Interviewer: The target is secoisolariciresinol dehydrogenase from flowering plants: MCCAVDFTVEKFGTLDIFVNNAGIAEGPSPDIRNVELSEFEKVFAVNVKGTFIGMKHAARIMIPQTKGSIVSVSSVASALGGLAPHGYTGSKYAIVGLTKNVAAELGLHGIRVNCVSPYAVATPLALAHLPEEERTEDAWVGFRAFAARNANLQGVELTSNDVADAVVYLSSDEARYISGVNLMVDGGFTSVNHLFRVFR

The starting minibinder has 79 residues: GERYLRIPIVTDDPDLLRDLLRNLFRLRDRVAAAGDFFDQFEILIAKQSEDGYNALLVRSRPDETGIFEVEVRNKNARH

The predicted pose of the binder on its target:
């Protein structure tokens, strides 16, 4: 990461937006006593340490510039338990904590720091727990059906364009006074609960 | 070894940043090799002018490095 930010500035003269997009999830473990610590550590190395390294090196360039926007991709698993494995969930909460605390420091320098937390999007990460031979068209259809069935906002499928648009907004001058926020891109999924069947 | 790949994008979308980020995030939607490709990259963006952006896609895995340059320009912009 260090060489990449220096190359950006050398080649283009500035770094304006840094998006922490990379992430992994571990396979499910239905019994916490059997969780492989090496898998837990790998998830944290990519999702937490990787995000912080991105923030650190972006800040190194952006602080002297007195401008910039850092946006990290988290998940609805940053706001609710029971949606993902333990390592992934812990790591996505940690991104929110880092976002807020780095925003507190970088605000002094006119740099904004935010994250987006999407609901289910049909990406390779969504099926990463399956062996490659099981990542069939039927598996994708099943995932999309499951996501649609459990969504709060009905009749609209969340796509990568919707997540990208949230990142665009947070990176733009239209969001010039928004920093330290976890923006849910989830159609209300984390804001409501239908278990009591008041409306459904 | 290390790879450097430059991908120019010319668009008529008046919001060049939106076009850039939508294209990058749509590559994540693909089940094929390209989807795995972008899940592993951080995105560094430099605003060059009102008519252009440059982005670097940098692999974030501890043991792998790769850099891909993406440039987006307005179709009607002067060079």
């Amino acid at each position: 990461m260090c060489c990449a930010v220096d190359f950006t500035v050398e080649k283009f003269g500035t770094l304006d937006i840094f998006v922490n997009n990379a992430g992994i999830a571990e396979g499910p473990s239905p019994d916490i006593r059997n969780v492989e610590l090496s898998e837990f550590e790998k998830v944290f190395a990519v999702n937490v340490k990787g995000t912080f390294i991105g923030m650190k090196h972006a800040a190194r360039i952006m602080i002297p510039q007195t401008k910039g926007s850092i946006v990290s991709v988290s998940s609805v698993a940053s706001a609710l338990g029971g949606l993902a494995p333990h390592g992934y969930t812990g790591s996505k909460y940690a991104i929110v904590g880092l976002t807020k605390n780095v925003a507190a420091e970088l605000g002094l320098h006119g740099i904004r720091v935010n994250c987006v937390s999407p609901y289910a999007v049909a990406t390779p990460l969504a099926l990463a727990h399956l062996p490659e031979e099981e990542r069939t068209e039927d598996a994708w259809v099943g995932f999309r059906a499951f996501a649609a069935r459990n969504a709060n906002l009905q009749g609209v499928e969340l796509t990568s364009n919707d997540v990208a648009d949230a990142v665009v907004y947070l990176s733009s001058d239209e969001a010039r006074y928004i920093s330290g926020v976890n923006l849910m891109v989830d159609g209300g999924f984390t804001s409501v609960n239908h278990l009591f069947r008041v409306f459904r | 070894g290390e790879r450097y790949l430059r991908i120019p994008i010319v668009t008529d979308d008046p919001d060049l940043l939106r076009d850039l980020l939508r294209n990058l995030f749509r590559l994540r939607d693909r089940v094929a090799a390209a989807g795995d490709f972008f899940d592993q990259f951080e995105i560094l963006i430099a605003k060059q002018s009102e008519d252009g952006y440059n982005a670097l896609l940098v692999r974030s895995r501890p043991d792998e490095t790769g850099i891909f340059e993406v440039e987006v320009r307005n179709k009607n912009a002067r060079h």

Where do they meet?

Designer: The binder's second strand pairs with the target's backbone from Asp16 to Gly23. Its sheet covers target Phe7, Thr8 and Phe12, while its helix lies along target Ser160 to Val168. All structures and binding effects here are computed rather than measured, and may be mistaken.

Interviewer: Take Leu17→Arg, Leu21→Phe and Phe25→Pro in the binder's helix. The leucines touch target Ile17, Val167 and Val168; Phe25 touches target Ser160, Val163 and Ala164. How does binding change?

Designer: Predicted binding erodes sharply, and no reliable pose emerges. Arginine brings charge to a hydrophobic patch and proline can break a helix, though neither is isolated. The starting design stays the parent, our running best.

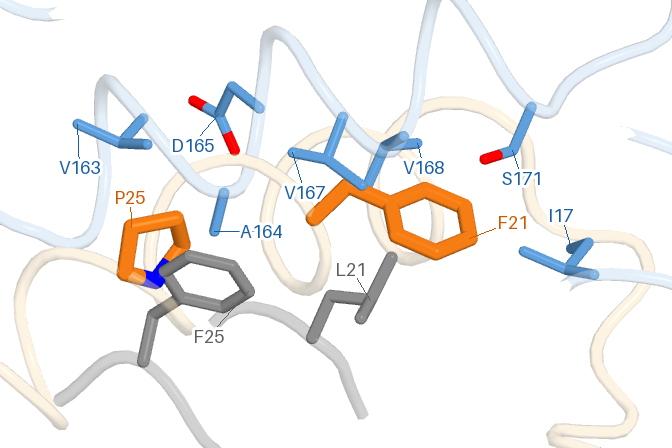
Phe25→Pro and Leu21→Phe on the parent's pose near target Ala164 and Val168, with old side chains gray, new ones orange and target residues blue. Throughout, dashed lines are the polar contacts of just the one model drawn; the discussion ignores those that don't recur across predictions.

Interviewer: Binder Leu17 touches target Ile17 and Val168, binder Arg30 has no steady partner, and binder Gln48 hydrogen-bonds to target Phe12's backbone. Do Leu17→Gln, Arg30→Glu and Gln48→Ile improve binding?

Designer: No, predicted binding worsens, and the pose is uncertain. Losing a hydrophobic contact or a polar side chain's hydrogen bond could be responsible.

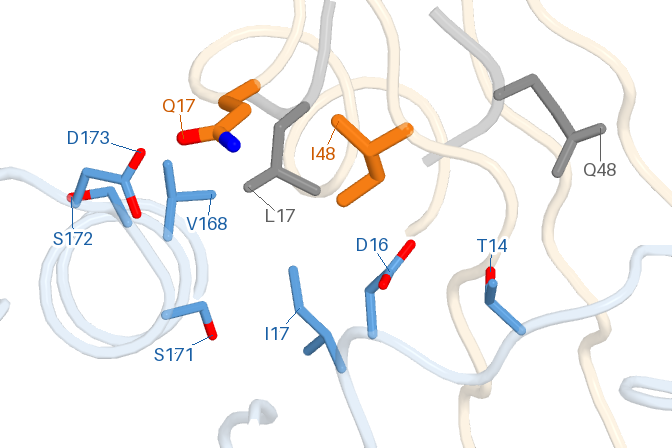
Gln48→Ile and Leu17→Gln near target Thr14, Ile17 and Val168.

Interviewer: In the pairing strand, Glu42 hydrogen-bonds to target Asn21 and Ala22, and Ala46 rests against target Phe12 and Thr14. Do Glu42→Gln and Ala46→Ser leave binding unchanged?

Designer: No, computed binding rises greatly, making this variant the parent. Ser46 hydrogen-bonds to target Thr14 and the backbones of Phe12 and Thr14. Gln42 gives up glutamate's bonds but still touches target Met1 and Phe18. The added hydroxyl may help, as may removing charge beside hydrophobic residues.

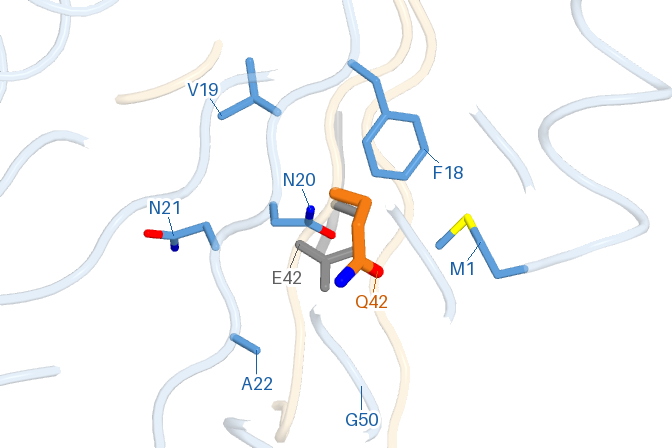
Glu42→Gln near target Met1, Phe18 and Asn21.

Interviewer: Binder Asp19 has no steady contact, Phe41 pairs with target Asn21's backbone, and Asn54 touches target Phe12. With Asp19→Val, Phe41→Ile and Asn54→Ser, would the binder hold more firmly?

Designer: Yes, in the prediction, and this becomes the parent. Ile41 keeps the pairing and also nestles against target Asn21, while Ser54 still touches target Phe12. Isoleucine's preference for strands may contribute.

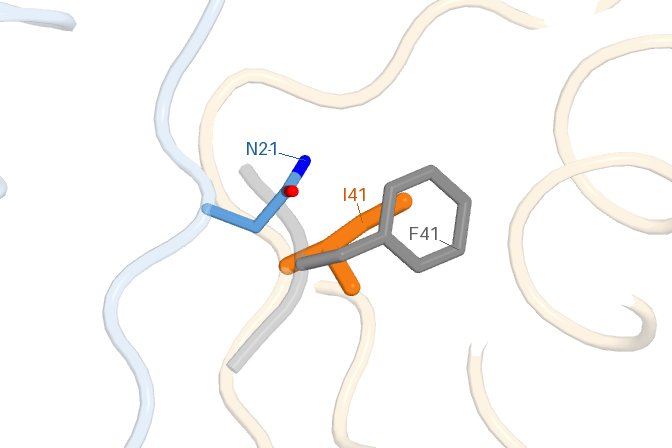
Phe41→Ile beside target Asn21.

Interviewer: Binder Leu21 sits against target Val167 and Val168, and Lys47's backbone bonds to target Asp16. Do Leu21→Met and Lys47→Arg damage binding?

Designer: They do; modelled binding suffers badly. Both replacements look conservative, and without a dependable pose the cause is unclear.

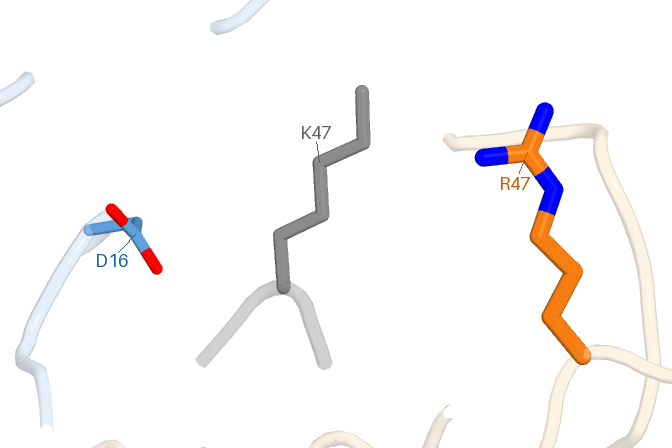
Lys47→Arg on the parent's pose beside target Asp16.

Interviewer: Arg59 and Gly66, in the binder's third and fourth strands, make no lasting target contact. What do Arg59→Gln and Gly66→Leu do?

Designer: They boost predicted binding and join the parent. Neither engages the target, but binder Phe25 gains contact with target Ser160, Arg28 meets target Leu125, and Asp29 hydrogen-bonds to target Thr123. The effect may be indirect, through the binder's fold.

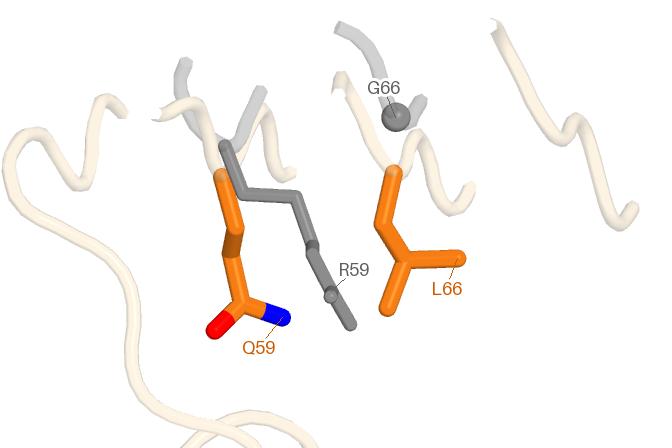
Arg59→Gln and Gly66→Leu, with no target residue close enough to draw.

Interviewer: Binder Asp39 pairs with target Gly23 and touches target Val46, while Ala55 grazes target Phe12. Do Asp39→Trp and Ala55→Phe improve binding?

Designer: No, it is predicted to be much worse. Trp39 adds contacts with target Ile24 and Lys42, and Phe55 adds none. Binder Arg28 loses target Asn21 and Leu125, and Asp29 loses target Thr123, so the bulk may displace the helix.

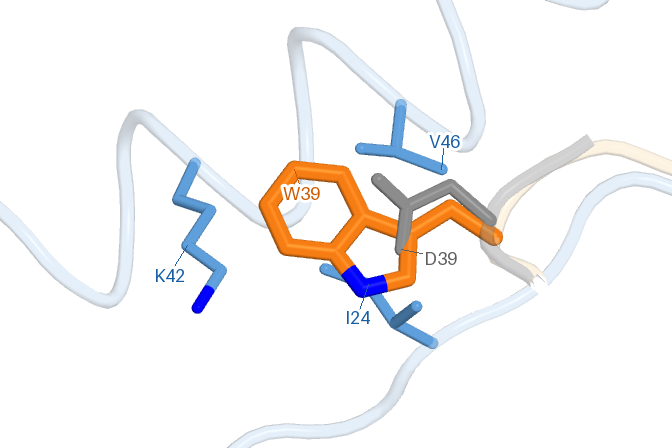
Asp39→Trp near target Ile24, Lys42 and Val46.

Interviewer: Binder Asp29 bonds to target Thr123 and Ser160, Ile43 pairs with target Val19, and Val58 brushes target Ala4. Is binding unchanged by Asp29→Leu, Ile43→Trp and Val58→Leu?

Designer: No, computed binding drops steeply. Trp43 reaches target Asn21, and Leu58 meets target Met1 and Ala4. Leu29 still touches target Thr123 but cannot make aspartate's hydrogen bonds, a plausible cost.

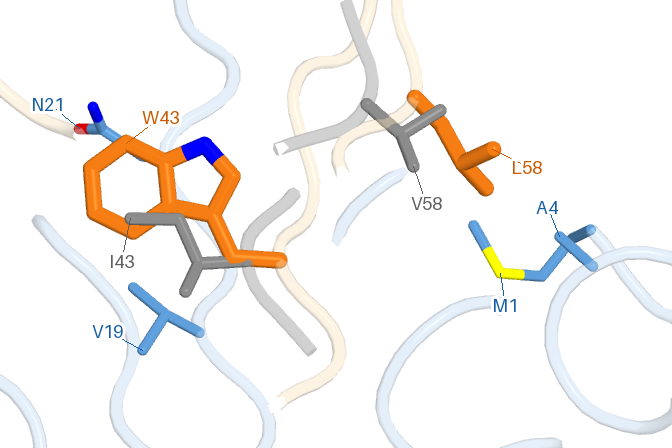
Ile43→Trp and Val58→Leu near target Met1, Ala4, Val19 and Asn21.

Interviewer: Return to binder Leu21, on target Val167 and Val168, and Lys47, bonded to target Asp16. Would Leu21→Met with Lys47→Glu give a firmer hold?

Designer: No, a weaker one is expected. Glu47 keeps the backbone bond and Met21 adds target Val19 and Ala164, but the helix loses contacts with target Thr123, Leu125 and Ser160. Both methionine variants fare poorly, suggesting leucine fits better, though position 47 changes in both.

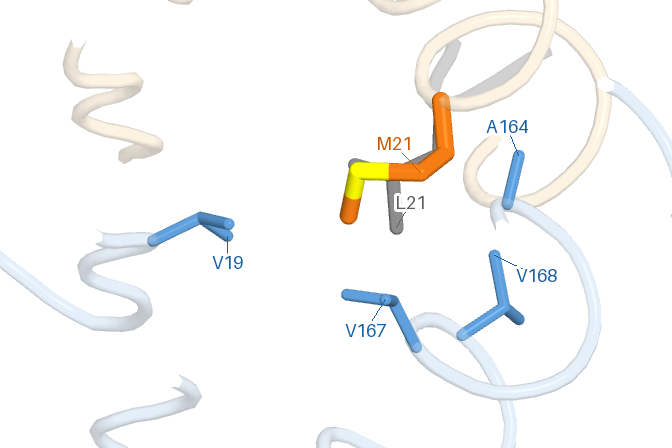
Leu21→Met near target Val19, Ala164, Val167 and Val168.

Interviewer: Binder Tyr4 touches target Phe7; Arg28 engages target Asn21, Leu125 and Ser160; Lys47 bonds to target Asp16. Do Tyr4→Asp, Arg28→Ser and Lys47→Asn harm binding?

Designer: Yes, severely, by prediction. Asn47 keeps the backbone bond, but Asp4 loses contact and Ser28 retains only target Asn21. The shorter side chains probably cannot span those gaps.

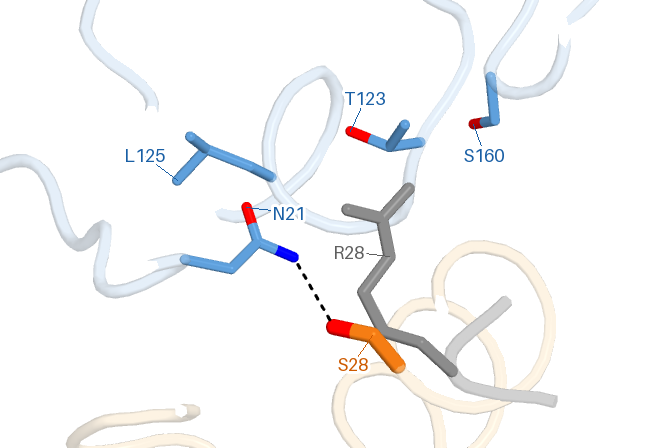
Arg28→Ser near target Asn21, Leu125 and Ser160.

Interviewer: Binder Leu21 touches target Val167 and Val168, Ala33 meets target Pro124, and Glu69 forms a salt bridge with target Lys11. How do Leu21→Trp, Ala33→Arg and Glu69→Tyr affect binding?

Designer: They greatly erode modelled binding. Trp21 gains a hydrogen bond to target Ser171 and Arg33 keeps its contact, but Tyr69 forfeits the salt bridge. Helix contacts with target Thr123 and Leu125 also disappear, perhaps through crowding.

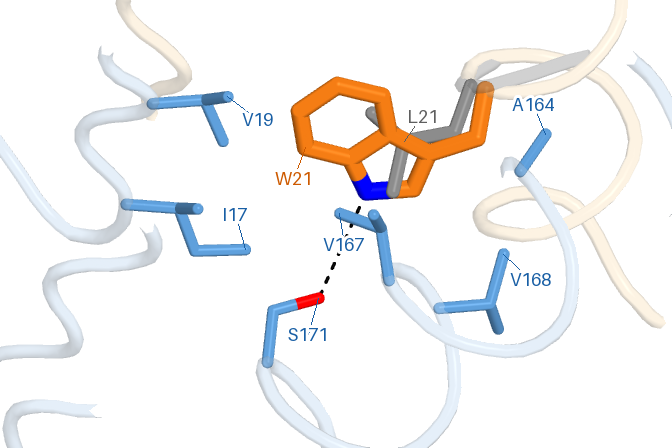
Leu21→Trp near target Val167, Val168 and Ser171.

Interviewer: In the binder's helix, Arg18 forms a salt bridge with target Asp165 and touches target Val168, while Arg26 has no steady partner. Do Arg18→Phe and Arg26→Thr help?

Designer: No, the prediction is roughly neutral. Phe18 lies against target Asp165 and Thr26 skims target Asn161. That salt bridge seems dispensable.

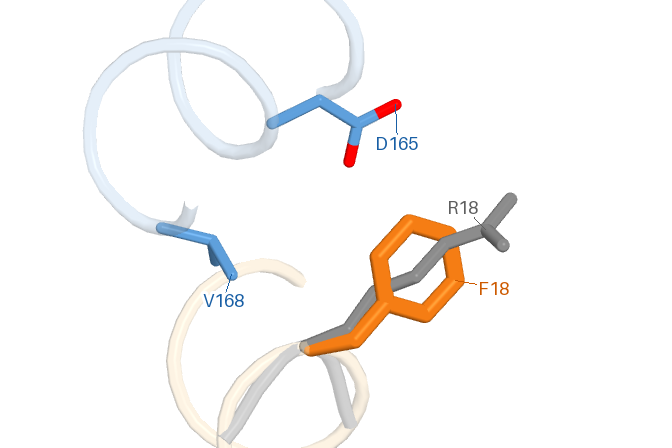
Arg18→Phe near target Asp165 and Val168.

Interviewer: In the binder's sheet, Leu44 touches target Ala4, Val5, Thr8, Leu15 and Phe18, and Leu56 covers target Phe7, Thr8 and Phe12. Do Leu44→Phe and Leu56→Phe leave binding unchanged?

Designer: Yes, computed binding is about the same. Both rings keep the leucines' partners, suggesting this surface accepts either hydrophobic shape.

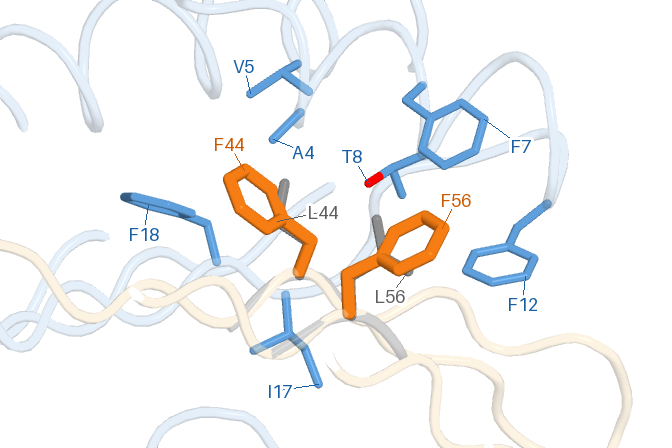
Leu44→Phe and Leu56→Phe near target Phe7, Thr8, Phe12 and Phe18.

Interviewer: Binder Arg18 contacts target Asp165 and Val168, Ile41 pairs with target Asn21, and binder Phe68 has no steady contact. Would Arg18→Ala, Ile41→Arg and Phe68→Tyr tighten the hold?

Designer: No, it is expected to be about as firm. Ala18 loses the salt bridge, while Arg41 adds bonds to the backbones of target Asn21 and Gly23 and touches target Leu125. Tyr68 stays clear. The effects may be small or may cancel.

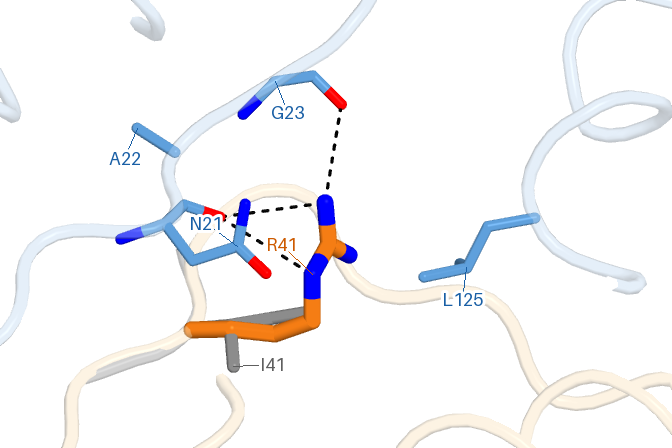
Ile41→Arg near target Asn21, Gly23 and Leu125.

Interviewer: Binder Ala33 rests on target Pro124, and Ile41 on target Asn21. Do Ala33→Ser and Ile41→Trp damage binding?

Designer: They do; predicted binding suffers. Trp41 gains no partner, Ser33 hardly reaches target Pro124, and the helix loses contacts with target Thr123, Leu125 and Ser160. Either the rigid ring or the polar serine could unsettle it.

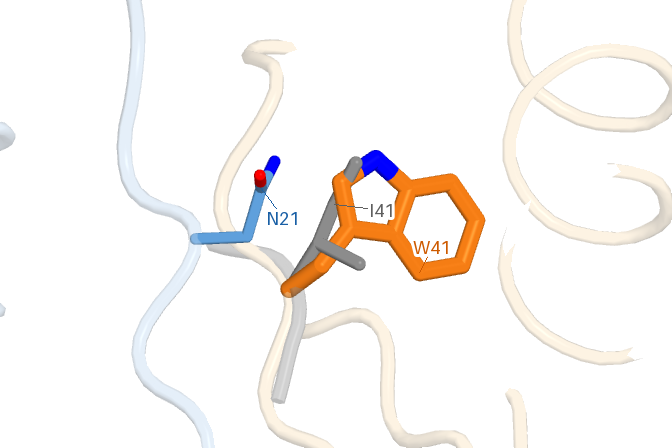
Ile41→Trp beside target Asn21.

Interviewer: Binder Ile43 lies on target Val19, Ser46 bonds to target Phe12 and Thr14, and Glu69 bridges to target Lys11. What do Ile43→Arg, Ser46→Lys and Glu69→Arg do?

Designer: Modelled binding falls sharply, leaving no trustworthy pose. Likely causes include charge against the valine, loss of serine's hydroxyl and repulsion from target Lys11.

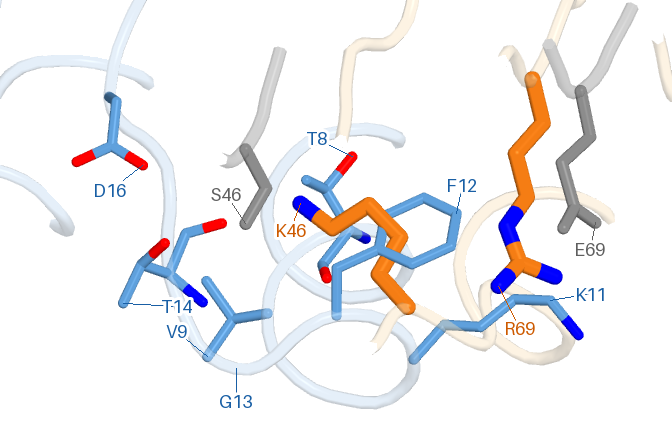
Glu69→Arg and Ser46→Lys on the parent's pose near target Lys11, Phe12 and Thr14.

Interviewer: Which design is best overall?

Designer: The one carrying Asp19→Val, Phe41→Ile, Glu42→Gln, Ala46→Ser, Asn54→Ser, Arg59→Gln and Gly66→Leu. It has a confidently modelled interface and far better predicted binding than the start: GERYLRIPIVTDDPDLLRVLLRNLFRLRDRVAAAGDFFDQIQILISKQSEDGYSALLVQSRPDETLIFEVEVRNKNARH

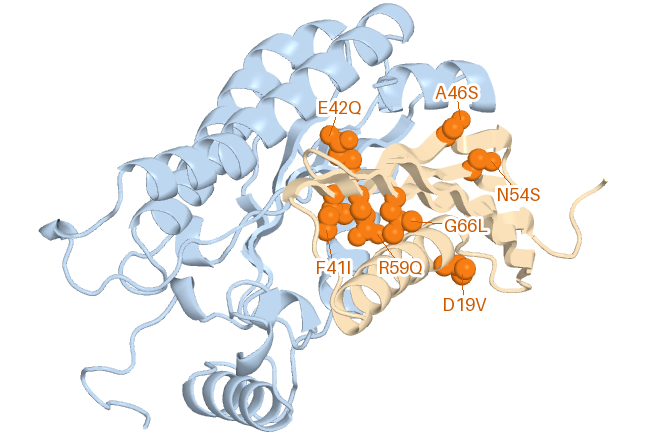
The final complex, with the target pale blue, the binder pale orange and side chains that differ from the start as orange spheres.

Interviewer: What does this target want from a binder?

Designer: The predictions favor a strand paired along target Asp16 to Gly23, carrying Ile41, neutral Gln42, hydrophobic Ile43 and Ile45, and a small hydrogen-bonding Ser46. Binder positions 44 and 56 accept leucine or phenylalanine, with Tyr4 covering target Phe7 and acidic Glu69 facing target Lys11.

On the binder's helix, they favor hydrophobic Leu17, Leu21 and Phe25, followed by long Arg28 and hydrogen-bonding Asp29, which together reach target Asn21, Thr123, Leu125 and Ser160. Binder position 18 is tolerant.

They disfavor proline in that helix, charge on the hydrophobic patches, and tryptophan at binder positions 21, 39, 41 or 43, which comes with lost helix contacts each time. Since every variant combines replacements, these single-position preferences remain inferences.